# Designing a minibinder for a bacterial four-helix bundle protein

The target is a bacterial four-helix bundle protein, and the binder is a 94-residue minibinder.

Target sequence: MTELVPMDGHGTHHMAMAPRRRRNLLHQLDVYRCALQLYQAVRRIVSYFPRGEADLRSQMRRASRSVPFNIGEGVGKRGNARAASYEIALGETKEIIVALDCVEIDKLAPFEEVIAAQDLADRCAAMLTKLIGSVDRGRTP

Starting binder sequence: MSAEEIGRKIMEALIKEYKDFIKAADEEFKGLDADERFYVEGKPVYDKLGALYKFVRKSPNLSEDLKRELYLKLKEIRRAHLEKLMKEAEEEEE

A model of the two together, with the target as the first chain:
């Protein structure tokens, strides 16, 4: 639902998005872009895996696609339903964080690429956490 | 100067470069409210880290041990900055 704000003082209304709703849309776009970057990073990382790691490769690919998918689903929802979709995306991001720790320990990909992906996942998780909290405080009717 | 000494000087310079970049970003974006700063400032700080990682990977003057040490130090600086921005955004809401 779009919040509409009058654009002039004569009772005539021009359709404009409320400043808070516009900022929320921009933040959702930022987290979505971050999630796509994480997806790209994970794709590169799993490409280094030997054949014996097919299960981990598959698990990480699924999780990394699920993050932007669930962010996209949340954008079209409101209130608790929106927050629930973002919570799923956050959980998938945390699964990737744990998986990246395993990748680092087992030396399955170049160290600098793994650590950069960890930083990207941390940023994605932080943004999702902020966005989930914003939905709670922004409150649905 | 030994290769180890050269490598450590490079490491110190890159750490300083990142800290200075973050300082400049903090100054550039200080006029935004804390919630907006979290999103807007976080991106260039992350992008700079990525650029530094690529430079470190290709450096002929850094042993693998020094590269690992440097990656981890840069990562912690970035993580600490992210946590600072998160905390400031939470404090502004109160």

The site is a helical surface running from the target's F111 to R137, with R23 and H27 alongside. It mixes nonpolar residues such as I115, A126 and M127 with charged ones such as D119, R123 and K130. The binder meets it mainly with its second and third helices.

All structures and binding effects here are computed estimates that only experiments could confirm. Each variant makes its swaps in the binder and is compared with the running best, initially the starting design.

## R to F at position 78 and M to F at position 86

What do two phenylalanines do on the third helix? Computed binding goes up. The binder's R78 sat near the target's R123, positive beside positive, whereas F78 rests against the target's D119. The binder's M86 touched only the target's K130, while F86 also covers A126 and T129.

Relief of charge repulsion and broader packing could both contribute, apparently outweighing a lost salt bridge from the binder's E93 to the target's R137. Both swaps enter the running best.

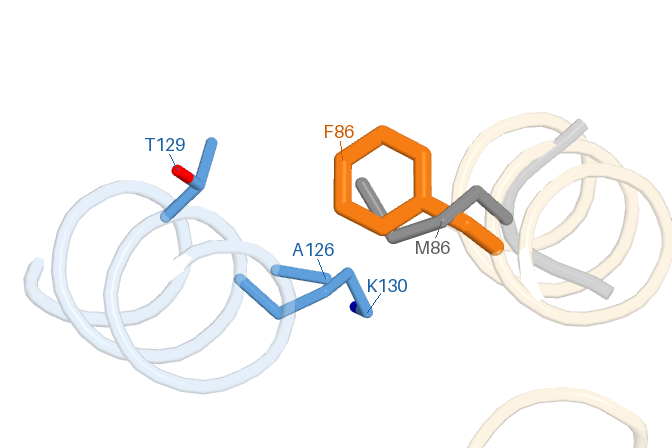
M to F at position 86 beside the target's A126, T129 and K130, with the old side chain gray, the new one orange and target residues blue. The close-ups each come from a single predicted structure, whose polar contacts are dashed; the text follows the consensus of the predictions, so the two can differ.

## Y to I at position 39 and A to K at position 89

How does the binder take an isoleucine on the second helix and a lysine on the third? Computed binding goes down sharply. The binder's Y39 lay against the target's H27 and M127, with a backbone hydrogen bond to R123. I39 keeps H27 and reaches D30, but loses the other contacts.

The binder's K89 touches the target's K130 as alanine did, but brings a like charge, and the binder's E93 loses its salt bridge there. Either swap could be responsible, and neither is kept.

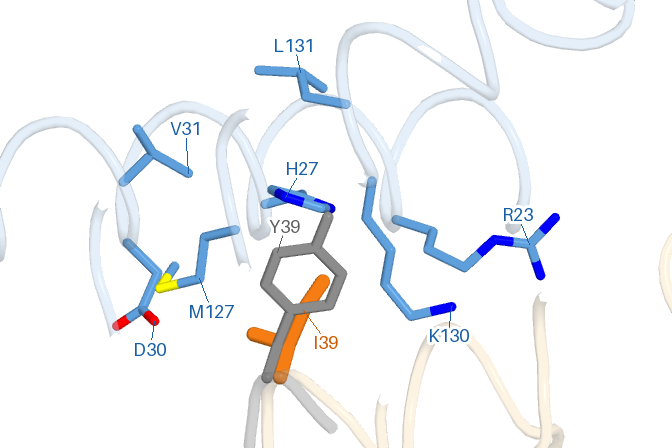
Y to I at position 39, with target residues including H27, D30 and M127.

## Y to G at position 53

What follows from removing this side chain? The swap is expected to hurt badly, and no reliable bound arrangement emerges. The binder's Y53 covered the target's I115 and A116 and hydrogen-bonded to D119. Glycine can do neither and tends to destabilize helices, so the loss may involve both contact and shape. Tyrosine stays.

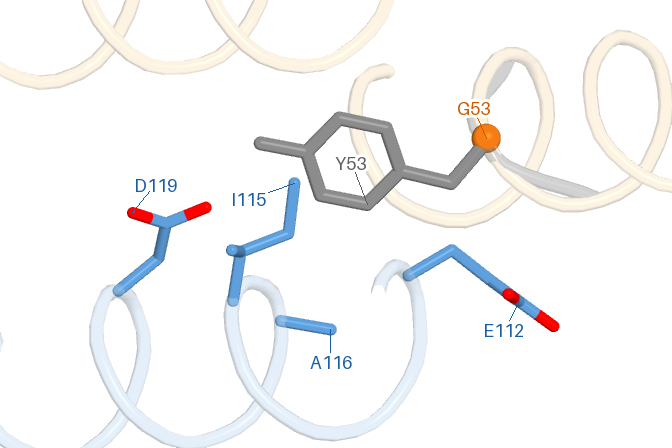
Y to G at position 53, laid onto the earlier pose, near the target's I115, A116 and D119.

## L to V at position 82 and F to H at position 86

How do valine and histidine fare a helical turn apart? Computed binding goes down steeply, leaving the binder's placement uncertain. Its L82 lay against the target's D122 and R123, and its F86 against A126, T129 and K130. Valine is shorter and histidine more polar, so either might weaken this packing. The running best is unchanged.

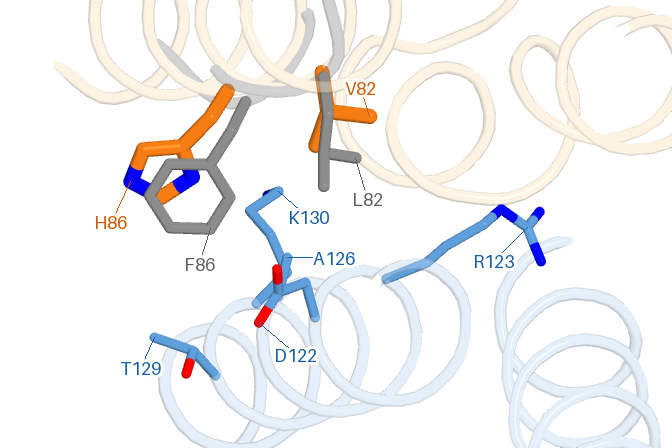
L to V at position 82 and F to H at position 86, laid onto the earlier pose, with the target's D122, R123, A126, T129 and K130.

## D to I at position 33

What happens when a loop acid becomes nonpolar? Computed binding goes down by a wide margin, with no dependable model of the complex. The binder's D33 formed a salt bridge with the target's R23, which isoleucine cannot make. That pairing may secure this edge of the interface, or aspartate may help shape the loop. D33 remains.

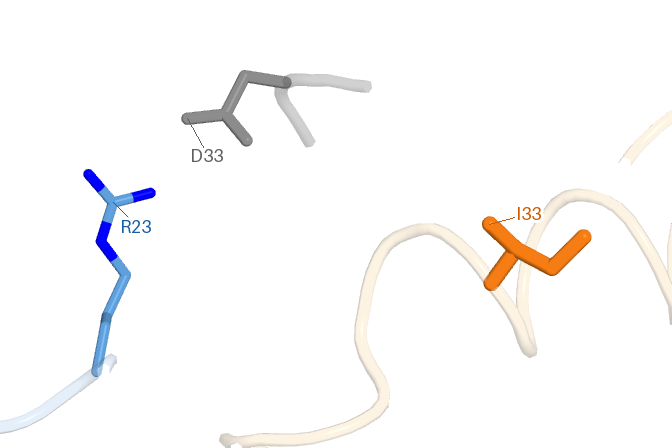
D to I at position 33, laid onto the earlier pose, beside the target's R23.

## K to H at position 43

How does histidine compare with lysine here? It is expected to hurt. The binder's K43 only grazed the target's Q37 and R123. H43 hydrogen-bonds to the target's D30 and R123 and also touches R33, while the binder's L82 loses contact with the target's D122. The richer contacts do not explain the decline, and the swap is dropped.

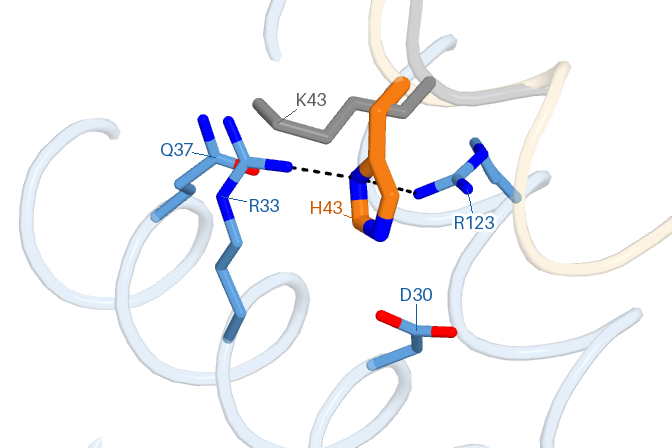
K to H at position 43, with the target's D30, R33, Q37 and R123.

## R to K at position 68 and F to A at position 78

What comes of exchanging one basic residue for another while trimming a ring? Computed binding goes down. The binder's R68 touched the target's F111 and formed a salt bridge with E104, though it also sat near the positive K107. K68 keeps only the F111 contact.

The binder's A78 no longer reaches the target's D119 as phenylalanine did. The lost bridge and the lost packing are both plausible causes, and neither swap goes forward.

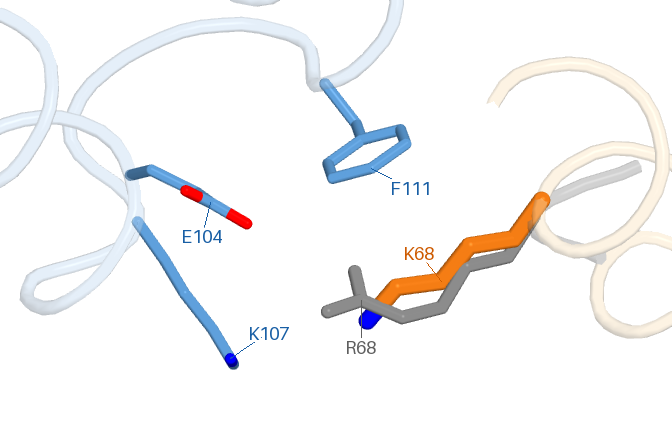
R to K at position 68, with the target's E104, K107 and F111.

## F to M at position 78 and E to N at position 93

What is the effect of a flexible nonpolar chain paired with a neutral amide? Together they are expected to hurt greatly, and the binder cannot be placed with confidence. The swaps remove the binder's F78 ring from the target's D119, along with the charge that let the binder's E93 pair with the target's K130. Their effects cannot be separated, and both are discarded.

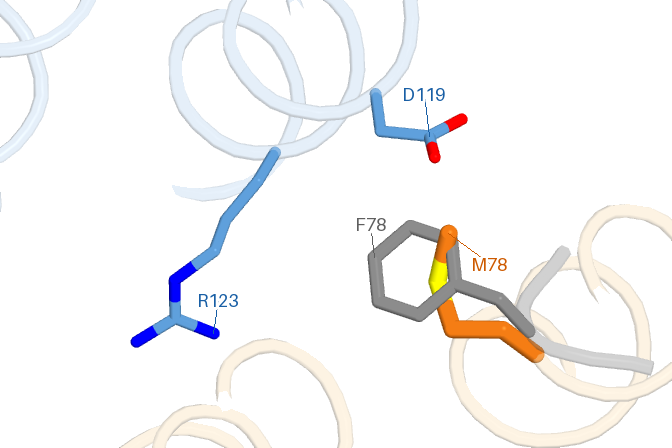
F to M at position 78, with the target's D119 and R123.

## D to H at position 33 and F to L at position 78

How do histidine in the loop and leucine on the third helix perform? Computed binding goes down heavily, and the predicted arrangement is unreliable. Histidine, like isoleucine earlier, lacks the negative charge that the binder's D33 offers the target's R23. Leucine may also fit against the target's D119 less well than a flat ring, but the loop swap alone could account for the result. The running best stands.

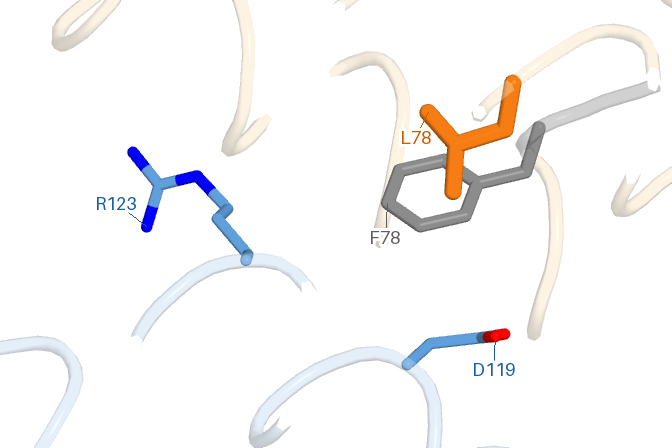
F to L at position 78, with the target's D119 and R123.

## Y to W at position 39

What does a larger aromatic ring do here? Computed binding goes up. The binder's W39 keeps tyrosine's contacts with the target's H27 and M127, extends to D30, K130 and L131, and hydrogen-bonds to H27.

This lone swap suggests that the patch suits a broad ring with a hydrogen-bonding group, which also fits the poor showing of the variant carrying isoleucine. W39 joins the running best.

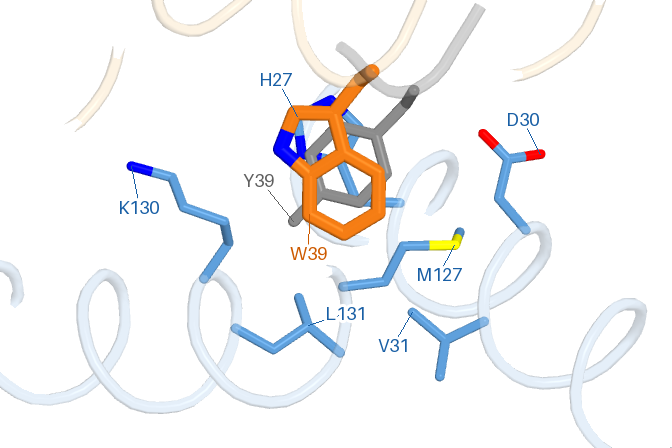
Y to W at position 39, with target residues including H27, D30, M127, K130 and L131.

## L to A at position 82 and F to Y at position 86

What if one side chain shrinks while its neighbor gains a hydroxyl? Computed binding goes down a long way, and no convincing complex is predicted. Alanine probably cannot reach across the target's D122 and A126 as the binder's L82 does, and tyrosine's hydroxyl may sit poorly near the target's T129 and K130. As before, positions 82 and 86 change together, so the cause is unresolved. Both swaps are set aside.

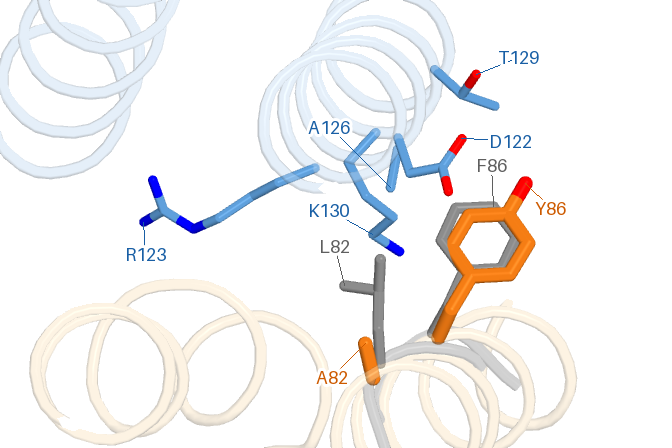
L to A at position 82 and F to Y at position 86, laid onto the earlier pose, with the target's D122, R123, A126, T129 and K130.

## G to L at position 50 and K to R at position 75

How does the interface respond to larger side chains on both helices? The pair is expected to help. The binder's G50 had no steady contact, and L50 just brushes the target's A116, although leucine may also steady the helix.

The binder's R75 preserves lysine's packing on the target's I115 and its salt bridge to D119, and adds a hydrogen bond to Q118. Arginine's broad, charged tip suits such polar neighbors, but the credit cannot be divided. Both swaps are carried forward.

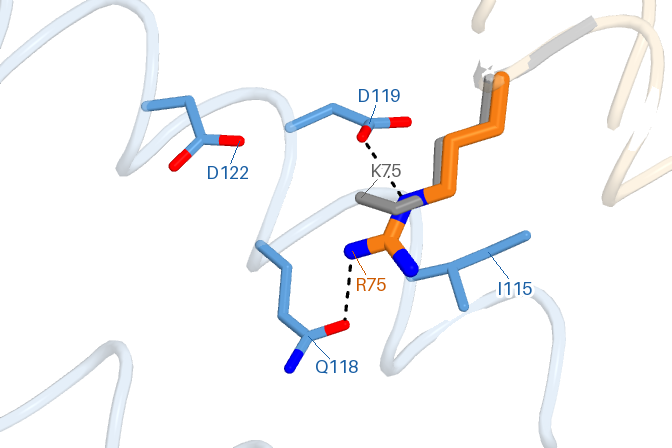
K to R at position 75, with the target's I115, Q118, D119 and D122.

## Y to D at position 53 and A to S at position 89

What do two small polar residues bring? Computed binding goes down drastically, and the binder adopts a different pose. Its Y53 contacts with the target's I115, A116 and D119 give way to a salt bridge from D53 to the target's K94. In the old pose, aspartate would probably face repulsion from D119.

The binder's S89 loses alanine's faint contact with the target's K130. Neither swap is retained.

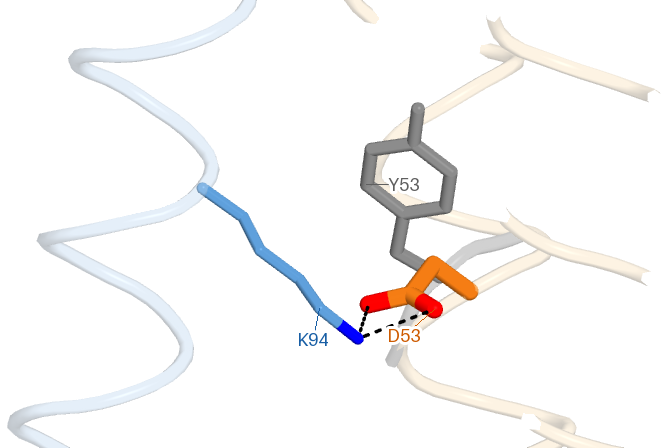
Y to D at position 53, with the old binder laid onto the new pose, beside the target's K94.

## P to A at position 44 and Y to L at position 46

What results from replacing a proline and a tyrosine in the second helix? Computed binding goes up. Neither residue at binder position 44 contacts the target steadily, but alanine generally suits a helix better. The binder's L46 gives up tyrosine's hydrogen bond to the backbone of the target's A116, keeps D119 and L120, and adds R123.

The binder's L50 now settles against the target's A116 and its D35 pairs with R23, while its R68 and R75 lose their bridges to E104 and D119, respectively. A more regular helix, a closer fit or both may explain the gain. The pair enters the running best.

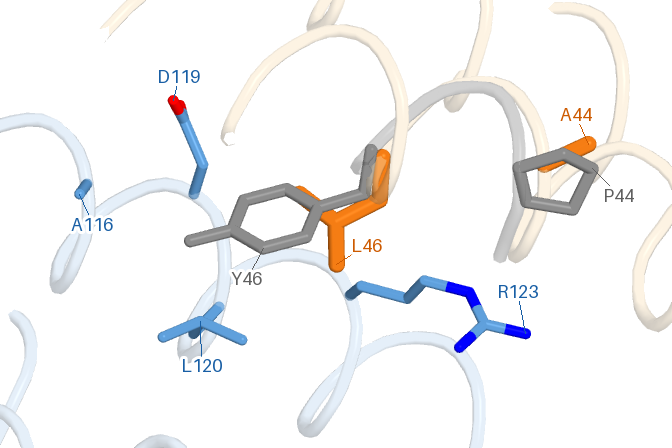
P to A at position 44 and Y to L at position 46, with the target's A116, D119, L120 and R123.

## K to M at position 43 and E to Q at position 90

How does the binder fare with two charges neutralized? The change is expected to hurt. The binder's M43 presses against the target's D30, R123 and M127, where lysine made only light contact. Its Q90 merely skims the target's K130, losing glutamate's salt bridge, and its L46 leaves the target's L120.

Those losses may matter, though histidine also added contacts at position 43 without benefit. Both swaps are dropped.

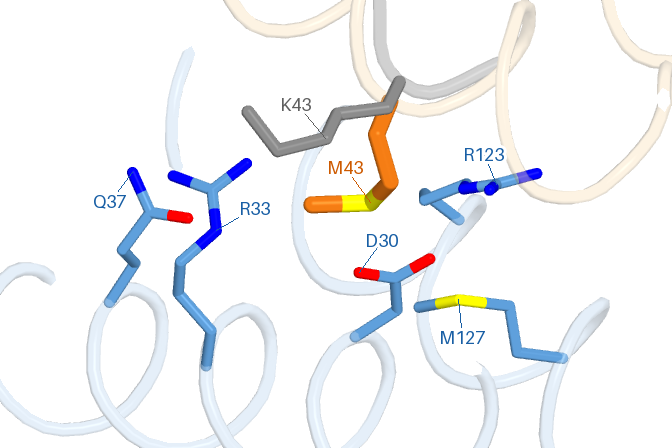
K to M at position 43, with the target's D30, R33, Q37, R123 and M127.

## Y to W at position 53

What does tryptophan do in place of this tyrosine? Computed binding goes down sharply. The binder's W53 still covers the target's I115, A116 and D119, but loses the hydrogen bond to D119. Elsewhere, the binder's D35 parts from the target's R23 and its L46 from L120.

Together with the glycine and aspartate variants, this suggests that the spot needs tyrosine's particular size and hydroxyl. Y53 stays.

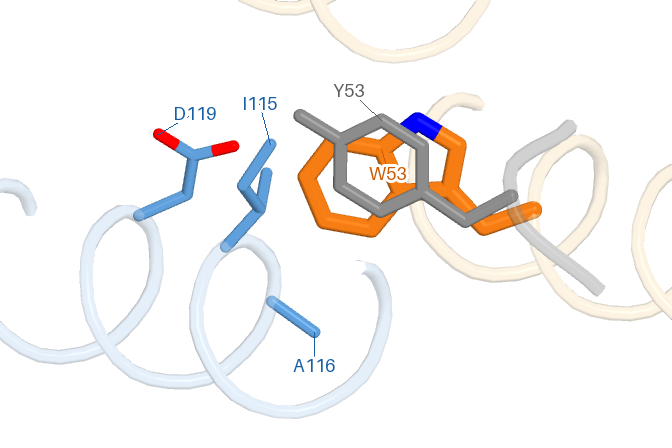
Y to W at position 53, with the target's I115, A116 and D119.

## What this target wants from a binder

The best design carries W39, A44, L46, L50, R75, F78 and F86. Its computed binding is far above the starting design's, and its interface is predicted with confidence.

Final binder sequence: MSAEEIGRKIMEALIKEYKDFIKAADEEFKGLDADERFWVEGKAVLDKLLALYKFVRKSPNLSEDLKRELYLKLREIFRAHLEKLFKEAEEEEE

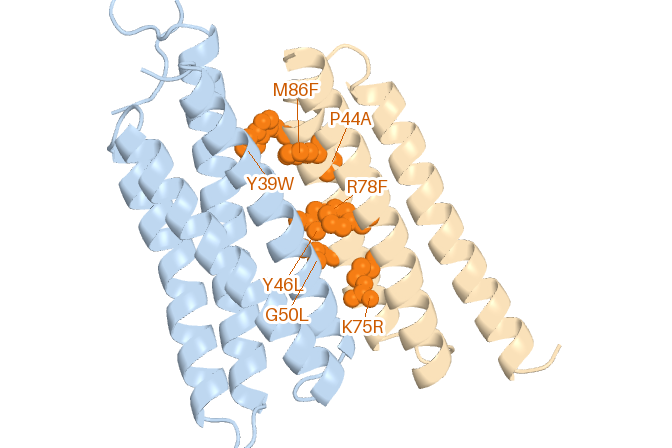
The whole final complex, with the target pale blue, the binder pale orange and side chains that differ from the start as orange spheres.

The predictions favor aromatic side chains matched to each patch. The best-supported choices, from single swaps, are the binder's W39 against the target's H27, M127 and L131, and its Y53 against I115, A116 and D119. With support only from paired swaps, they favor phenylalanine at binder positions 78 and 86, leucine at 46, 50 and 82, and alanine at 44.

Around this core, they favor complementary charge: the binder's D33 facing the target's R23, its E90 and E93 facing K130, and its R75 near E104 and Q118.

They argue against losing the acid at binder position 33, replacing Y53, or shrinking side chains at 39, 78 and 82, although that last warning rests on paired swaps. Extra contacts alone are no guarantee, since both variants that add them at position 43 have lower computed binding.